The most distinctive feature of this site was a tryptophan held on a β-strand of the target, a broad aromatic surface with basic side chains on the strands and loops around it. The target was an MmcQ/YjbR family DNA-binding protein from Algimonas, and the chain studied may be only one domain of it. The binder was a minibinder of 67 residues, built from three helices joined by loops.

Target sequence: MSVNTTTSDAHVHTVAIALTSAFMTEQWMGSHVYKVGDAERFKMFAILSPGQSKLTLKTASPDIADLLIQAGVAERNAHLPRGGWVALKLDLLSPDDVSERLTASHALVAATLPKVIQKKFGLD

Starting design: MLTDREARRLARRAERRLARRGVTIPRAKLQTAANIFENGPRYTERQAARLILSFYPPLAEQARRAQ

Modelled complex:
């Protein structure tokens, strides 16, 4: 393996579906949308663009999103300009870094579900 | 940012707009749209409806056939 770190789509999938009450659906253009909750009530926490080495997910704040973009490891997702979302460049990030970002995004998004729902799924 | 309730309301308004054009949106896709609207720019109903169609070619085809 070269000294440049990269993260595969398969790694993203494996980590994301292992998170509490997480599941995936294929949506637009074959995108993999990772959601927390169940089929009746969910919120998306990550969007994987297959074959493009891009993973959209939520960070803790717009300031953190800006820092990642300034560092060159992420870019803006035009559909999600608010709330601290970024498209991570998987070719520039290690699997551990991506796993940490997935875990954080899942937790941040789960916290925006109604508290009754959070308790139902063990997300509190 | 829109609240969860505001985003779901926008999605329902977009759904009604598309229904007048003969387009039926699966509930899961509508909920995903609300997730996007919650974190997106402040869309009008027209813009929200166009965004849903742009994401789902089979729905755009429904809109074309309903003309």
């Amino acid at each position: 393996m070269s000294v440049n770190t990269t993260t595969s789509d398969a790694h993203v999938h494996t980590v994301a579906i292992a998170l509490t009450s997480a599941f995936m659906t294929e949506q637009w253009m074959g995108s993999h949308v990772y959601k927390v909750g169940d089929a009746e009530r969910f919120k998306m926490f990550a969007i994987l663009s297959p074959g493009q080495s891009k993973l959209t997910l939520k960070t803790a704040s717009p300031d953190i999103a800006d820092l990642l973009i300034q560092a060159g490891v992420a870019e803006r997702n035009a559909h999600l300009p608010r709330g601290g979302w970024v498209a991570l460049k998987l070719d520039l990030l290690s699997p551990d870094d991506v796993s940490e970002r997935l875990t954080a995004s899942h937790a941040l998004v789960a916290a925006t579900l109604p508290k009754v729902i959070q308790k139902k799924f063990g997300l509190d | 940012m829109l609240t969860d309730r505001e985003a779901r309301r926008l999605a329902r308004r977009a759904e009604r707009r598309l229904a007048r054009r003969g387009v039926t949106i699966p509930r899961a896709k509508l909920q995903t749209a609300a997730n996007i609207f919650e974190n997106g720019p402040r869309y009008t109903e027209r813009q929200a409806a166009r965004l849903i169609l742009s994401f789902y070619p089979p729905l755009a085809e429904q809109a074309r056939r309903a003309q």

Every structure and every change in binding described here was computed by a prediction model; nothing was measured in the laboratory.

The tryptophan was W28. In the starting design, T32 and I36 from the binder's helix 2, F55 from helix 3 and Y56 from the loop after it all rested against it. Beside it, the target's R41 and K43 formed a basic patch, faced by the binder's D4 and E38. At the far edge, the target's loop from H79 to G83 and the strand residue W85 met the binder's N39 and P41. Each candidate below altered the best design so far, called the template.

The first candidate carried E38Q. In the template, E38 on helix 2 formed a salt bridge with the target's K43. Introducing E38Q brought a large predicted decline in binding, and the starting design remained the template. The model gave no trustworthy pose, so the contacts of Q38 were unknown. Glutamine is close to glutamate in size but has no charge, so the loss of the ionic partner for K43 was the likely reason.

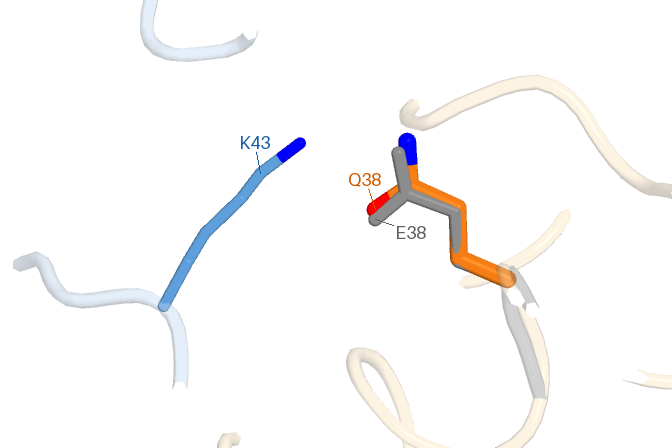
E38Q, with the old side chain in gray, the new one in orange and the target's K43 in blue, the variant being laid onto the template's pose. Dashes in these pictures mark polar contacts in a single prediction; the text counts only contacts that most of the models share.

The next candidate joined Y43F, in the loop after helix 2, with L51A on helix 3. Both old residues made only slight contact with the target's H79. For this variant, the predicted strength of binding shrank, and the template was unchanged. No reliable placement was obtained. F43 lacked tyrosine's hydroxyl and A51 was a smaller apolar residue than leucine, but the pair could not be separated, and such slight contacts did not explain the loss.

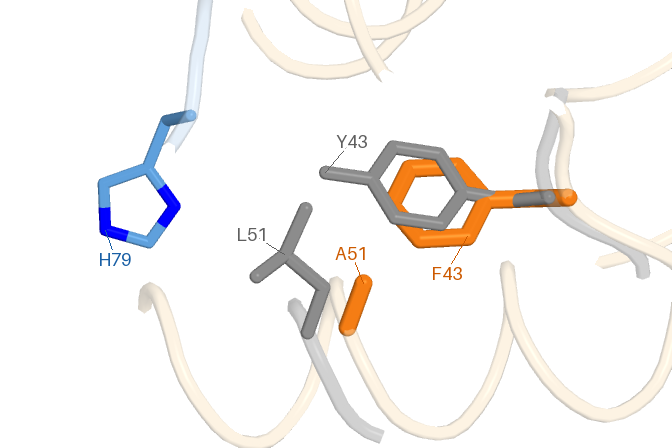
Y43F and L51A, shown near the target's H79.

The third candidate combined N35P and P41W. N35, in helix 2, lay against the target's K43 and M44 and hydrogen-bonded to the backbone of M44; P41, in the following loop, rested on the target's P81. On the matter of this pair, binding was predicted to suffer badly, and the template stood. The new interface could not be modelled with confidence. Proline fits poorly within a helix, which may have contributed, though the effect of W41 was not isolated.

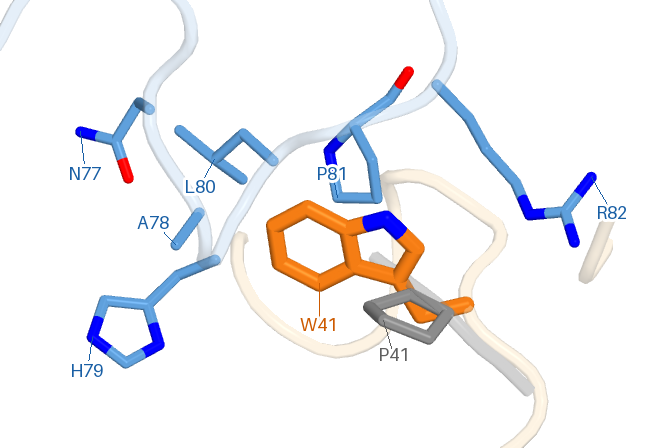
P41W, laid onto the template's pose, with the target's N77, A78, H79, L80, P81 and R82.

D4Q and F55N came next. D4, on helix 1, made salt bridges with the target's R41 and K43, while F55 lay against W28 and H79. Seemingly, this variant's computed affinity for the target was far lower than the template's, which was therefore retained. The pose was again too uncertain to read. One mutation removed a negative charge from the basic patch and the other replaced an aromatic ring with a small polar group; either or both could have been responsible.

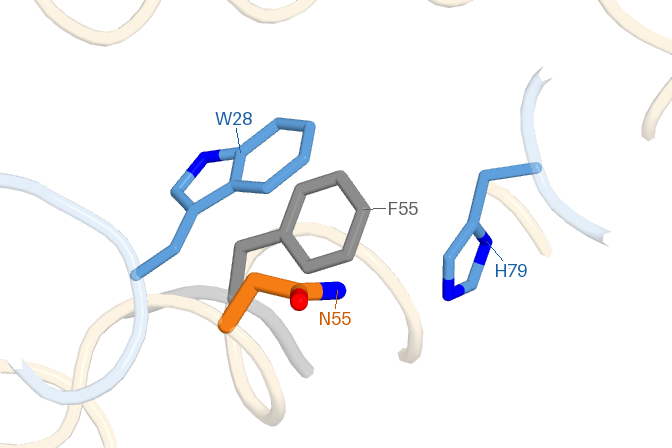
F55N, shown with the target's W28 and H79.

Another candidate changed two positions on helix 2, N35V and N39W. N35 had the contacts with K43 and M44 already described. N39 shared a backbone-to-backbone hydrogen bond with the target's R82, and also touched W85 and hydrogen-bonded to it. With both mutations in place, the target was predicted to be engaged far worse than by the template, which was kept. No dependable pose emerged. Valine cannot form the side-chain hydrogen bond that N35 made to M44, a plausible part of the loss, but the share due to W39 remained unknown.

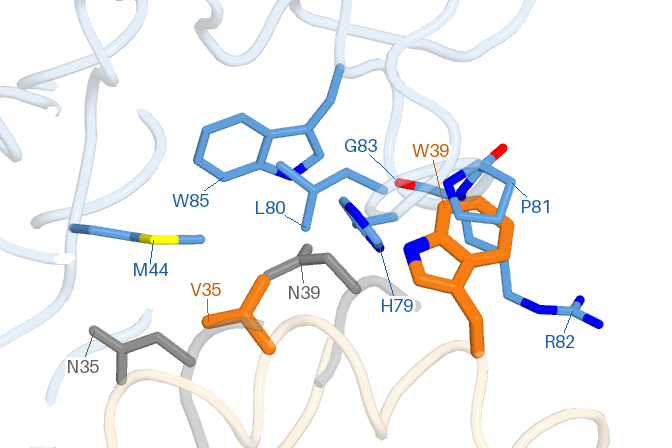
N39W and N35V, laid onto the template's pose, with the target's M44, H79, L80, P81, R82, G83 and W85.

M1K and K29Y were then tried together. M1, at the start of the chain, rested on the target's R82; K29, on helix 2, made slight contact with Q27. For this variant, the predicted affinity held steady, and the template was not replaced. K1 kept only a weak contact with R82, whereas Y29 now lay against Q27. Elsewhere, I36 reached L80 and Y56 hydrogen-bonded to W28, while Q31 lost its contact with R41 and T32 its hydrogen bond to K35. These gains and losses may simply have offset each other.

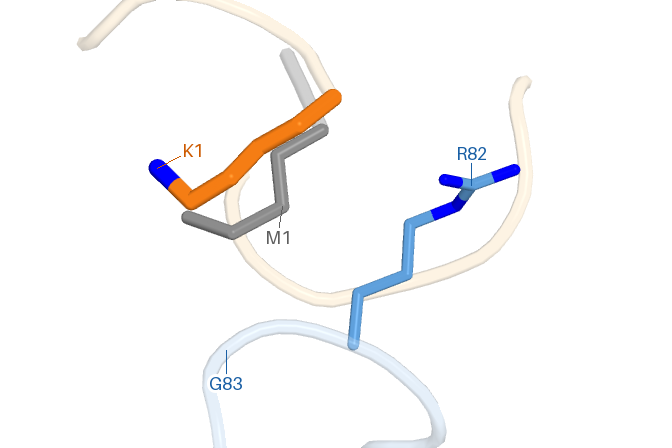
M1K, shown with the target's R82 and G83.

The following candidate carried N39Y alone. In the template, N39 touched W85 and hydrogen-bonded to it, with a backbone hydrogen bond to R82. Introducing N39Y brought a large predicted improvement in binding, and the mutation was carried forward into a new template. Y39 retained the backbone bond and the contact with W85, lost the side-chain hydrogen bond, and spread over the target's K58, R82 and G83. The larger aromatic surface probably accounted for the gain.

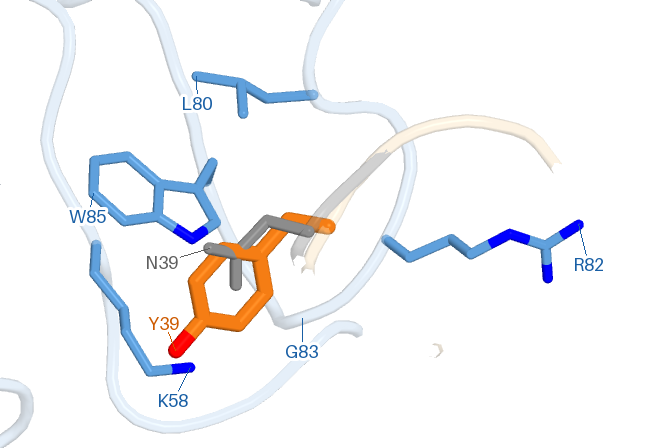
N39Y, shown with the target's K58, L80, R82, G83 and W85.

On this template, E38K was joined with Y56T. E38 still paired with K43, and Y56 lay against Q27 and W28 with a hydrogen bond to Q27. For this variant, the predicted strength of binding shrank greatly, and the template with Y39 was kept. The model could not settle on a pose. Lysine would have set a positive charge facing K43, a likely cause of harm, although the loss of tyrosine's ring at position 56 may also have mattered.

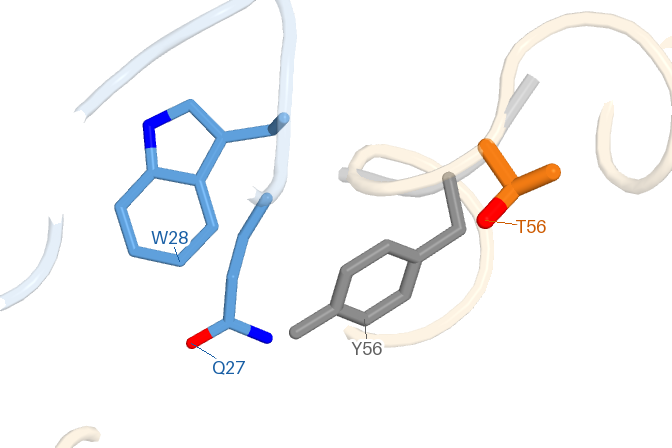
Y56T, laid onto the template's pose, with the target's Q27 and W28.

D4E and Y43D formed the next candidate. D4 held its salt bridges with R41 and K43; Y43 made slight contact with H79. On the matter of this pair, binding was predicted to suffer badly, so the template did not change. The contacts of E4 and D43 could not be assigned. Glutamate preserves the charge of aspartate but is longer, and the result alone did not show which mutation was at fault.

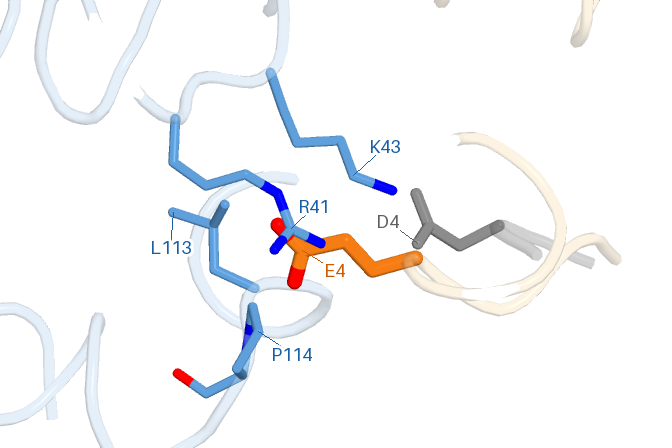
D4E, laid onto the template's pose, with the target's R41, K43, L113 and P114.

Q31R was then paired with N35Q. Q31, on helix 2, lay against the target's F42 and hydrogen-bonded to the backbones of E40 and F42; N35 contacted K43 and M44 as before. Seemingly, this variant's computed affinity was lower than the template's, and the template remained in use. Q35 reproduced the contacts of N35. R31 kept the bond to E40 and the contact with F42 but came close to R41, while D4 lost its salt bridge with R41. Repulsion between the two arginines was a reasonable explanation.

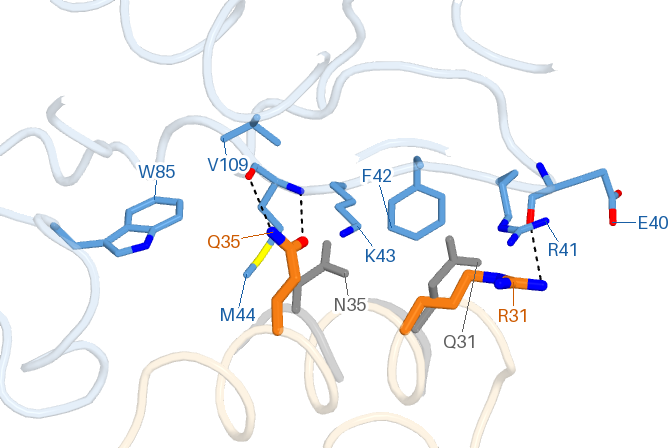
N35Q and Q31R, shown with the target's E40, R41, F42, K43, M44, W85 and V109.

A further candidate altered both acids facing the basic patch, through D4T and E38K. D4 paired with R41 and K43, and E38 with K43. With these mutations in place, the target was predicted to be engaged far worse than by the template, which was retained. No usable pose was returned. The change removed one negative charge and reversed another, which probably left K43 without an ionic partner.

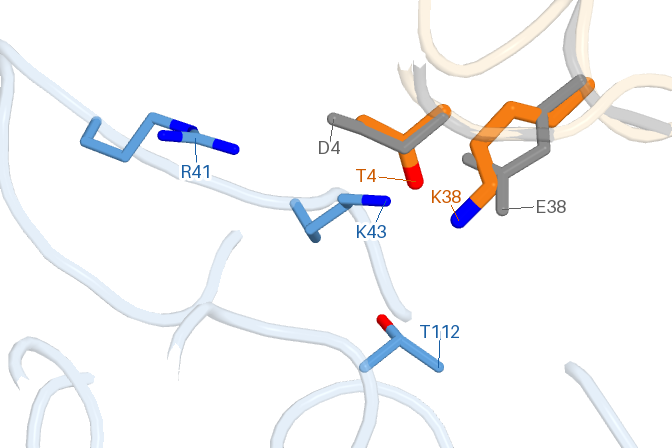
D4T and E38K, laid onto the template's pose, with the target's R41, K43 and T112.

Q31E and T32D, neighbours on helix 2, followed. Q31 had the contacts described above; T32 touched Q27 and W28 and hydrogen-bonded to Q27 and K35. For this variant, the predicted binding affinity improved, and both mutations were carried forward. E31 lost the backbone hydrogen bonds but lay against R41 and F42. D32 formed a salt bridge with K35, kept its bond to Q27 and touched W28 and F42. Two added negative charges near basic residues probably suited the site, though their separate shares were not resolved.

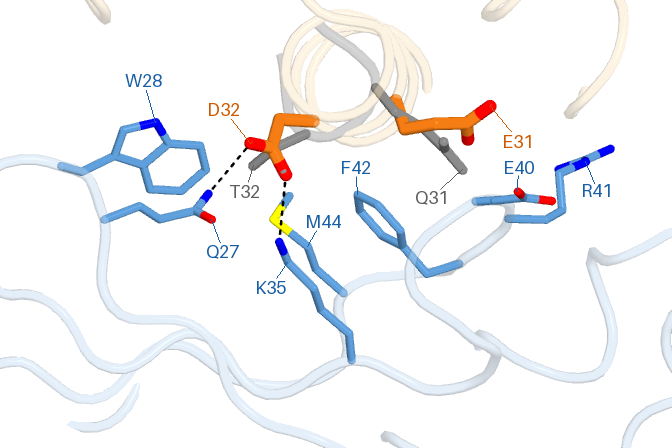
T32D and Q31E, shown with the target's Q27, W28, K35, E40, R41, F42 and M44.

On helix 3, S54K was combined with F55L. S54 had no lasting contact with the target, and F55 rested on W28 and H79. Introducing the pair brought a predicted improvement in binding, and both mutations entered the template. K54 still had no lasting contact, and L55 met W28 only lightly. The interface had therefore lost contact at this point, and the contacts did not explain the gain.

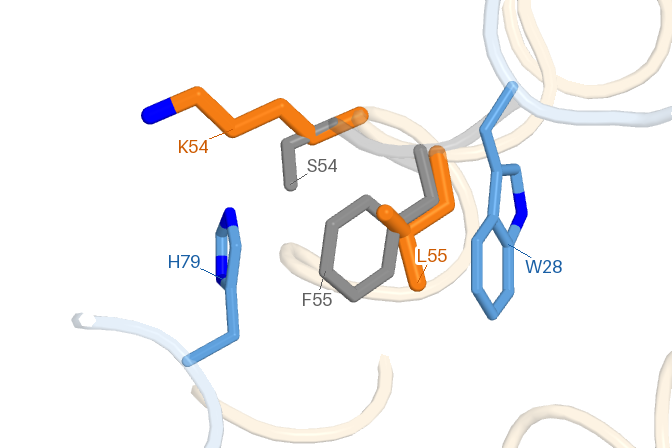
F55L and S54K, shown with the target's W28 and H79.

E38A and Y39D were tested next. E38 paired with K43; Y39 lay against K58, L80, R82 and W85 and kept its backbone bond to R82. For this variant, the predicted strength of binding persisted at about the same level, and the template was left as it was. A38 had no lasting contact. D39 formed a salt bridge with K58, touched and hydrogen-bonded to W85, and kept the backbone bond, while E31 gained a hydrogen bond to the backbone of F42. The new ionic contact may have compensated for what was lost.

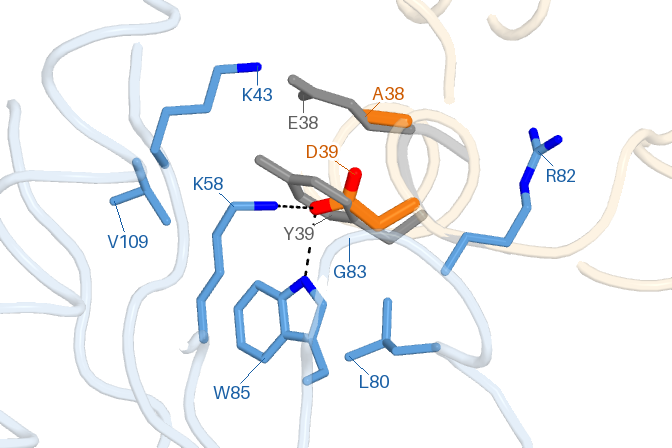
Y39D and E38A, shown with the target's K43, K58, L80, R82, G83, W85 and V109.

D4N and D32R came together in the next candidate. D4 held R41 and K43, and D32 held K35 while touching W28 and F42. On the matter of this pair, binding was predicted to suffer badly, and the template was unchanged. The pose was not reliable enough to show new contacts. Two acids had been lost, one of them to a positive charge facing K35, so weaker electrostatic attraction was the probable cause.

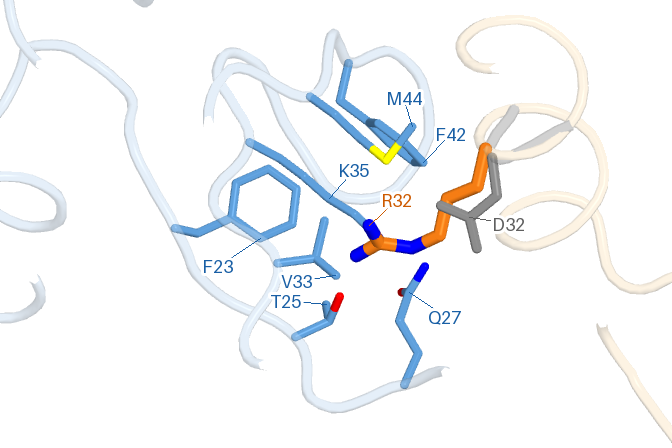
D32R, laid onto the template's pose, with the target's F23, T25, Q27, V33, K35, F42 and M44.

The last candidate carried D4E alone, at the position that paired with R41 and K43. Seemingly, its computed affinity was far lower than the template's, and the mutation was not adopted. Yet E4 kept both salt bridges and also lay against K43, while Y39 gained contact with G83 and L55 with W28. The contacts did not explain the loss; the longer side chain may have fitted less well.

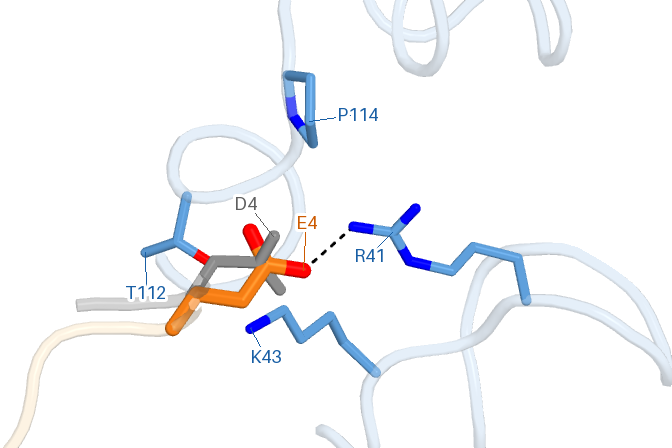
D4E, shown with the target's R41, K43, T112 and P114.

The best design overall was thus the one carrying Q31E, T32D, N39Y, S54K and F55L, predicted to bind far better than the starting design.

Final design: MLTDREARRLARRAERRLARRGVTIPRAKLEDAANIFEYGPRYTERQAARLILKLYPPLAEQARRAQ

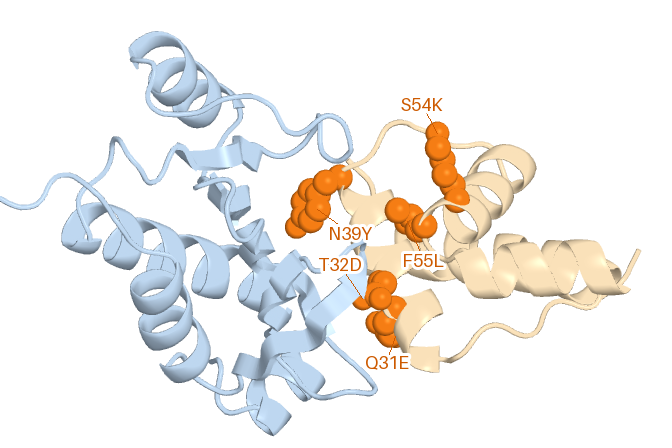
The whole final complex, with the target in pale blue, the binder in pale orange and the side chains that differ from the start as orange spheres.

Taken together, the predictions favored a binder that met the target's basic patch with acids. Position 4 was the strictest: aspartate was preferred, glutamate alone was predicted to be far worse despite equal charge, and uncharged replacements failed in company with other mutations. At position 38, glutamate was the safer choice opposite K43. Glutamine alone was strongly disfavored and lysine fared badly in pairs, yet alanine was tolerated alongside Y39D, so the need may depend on context. Acids at 31 and 32 suited R41 and K35 as a pair, whereas arginine at either position appeared only in losing combinations.

At position 39, a broad aromatic side chain was favored over asparagine against K58, R82 and W85. Aspartate was also tolerated there, together with E38A, but tryptophan appeared only in a poor pair, so size alone was no guarantee. Asparagine at 35 was best kept for its bonds to the target's strand, since proline, valine and glutamine all came in losing pairs. Around W28, I36 and Y56 supplied apolar and aromatic contact; leucine at 55 was acceptable with S54K, while asparagine there and threonine at 56 were seen only in failures with other changes. Above all, the predictions advised against placing positive charge opposite R41, K43 or K35, and against assuming that a preserved salt bridge meant preserved binding.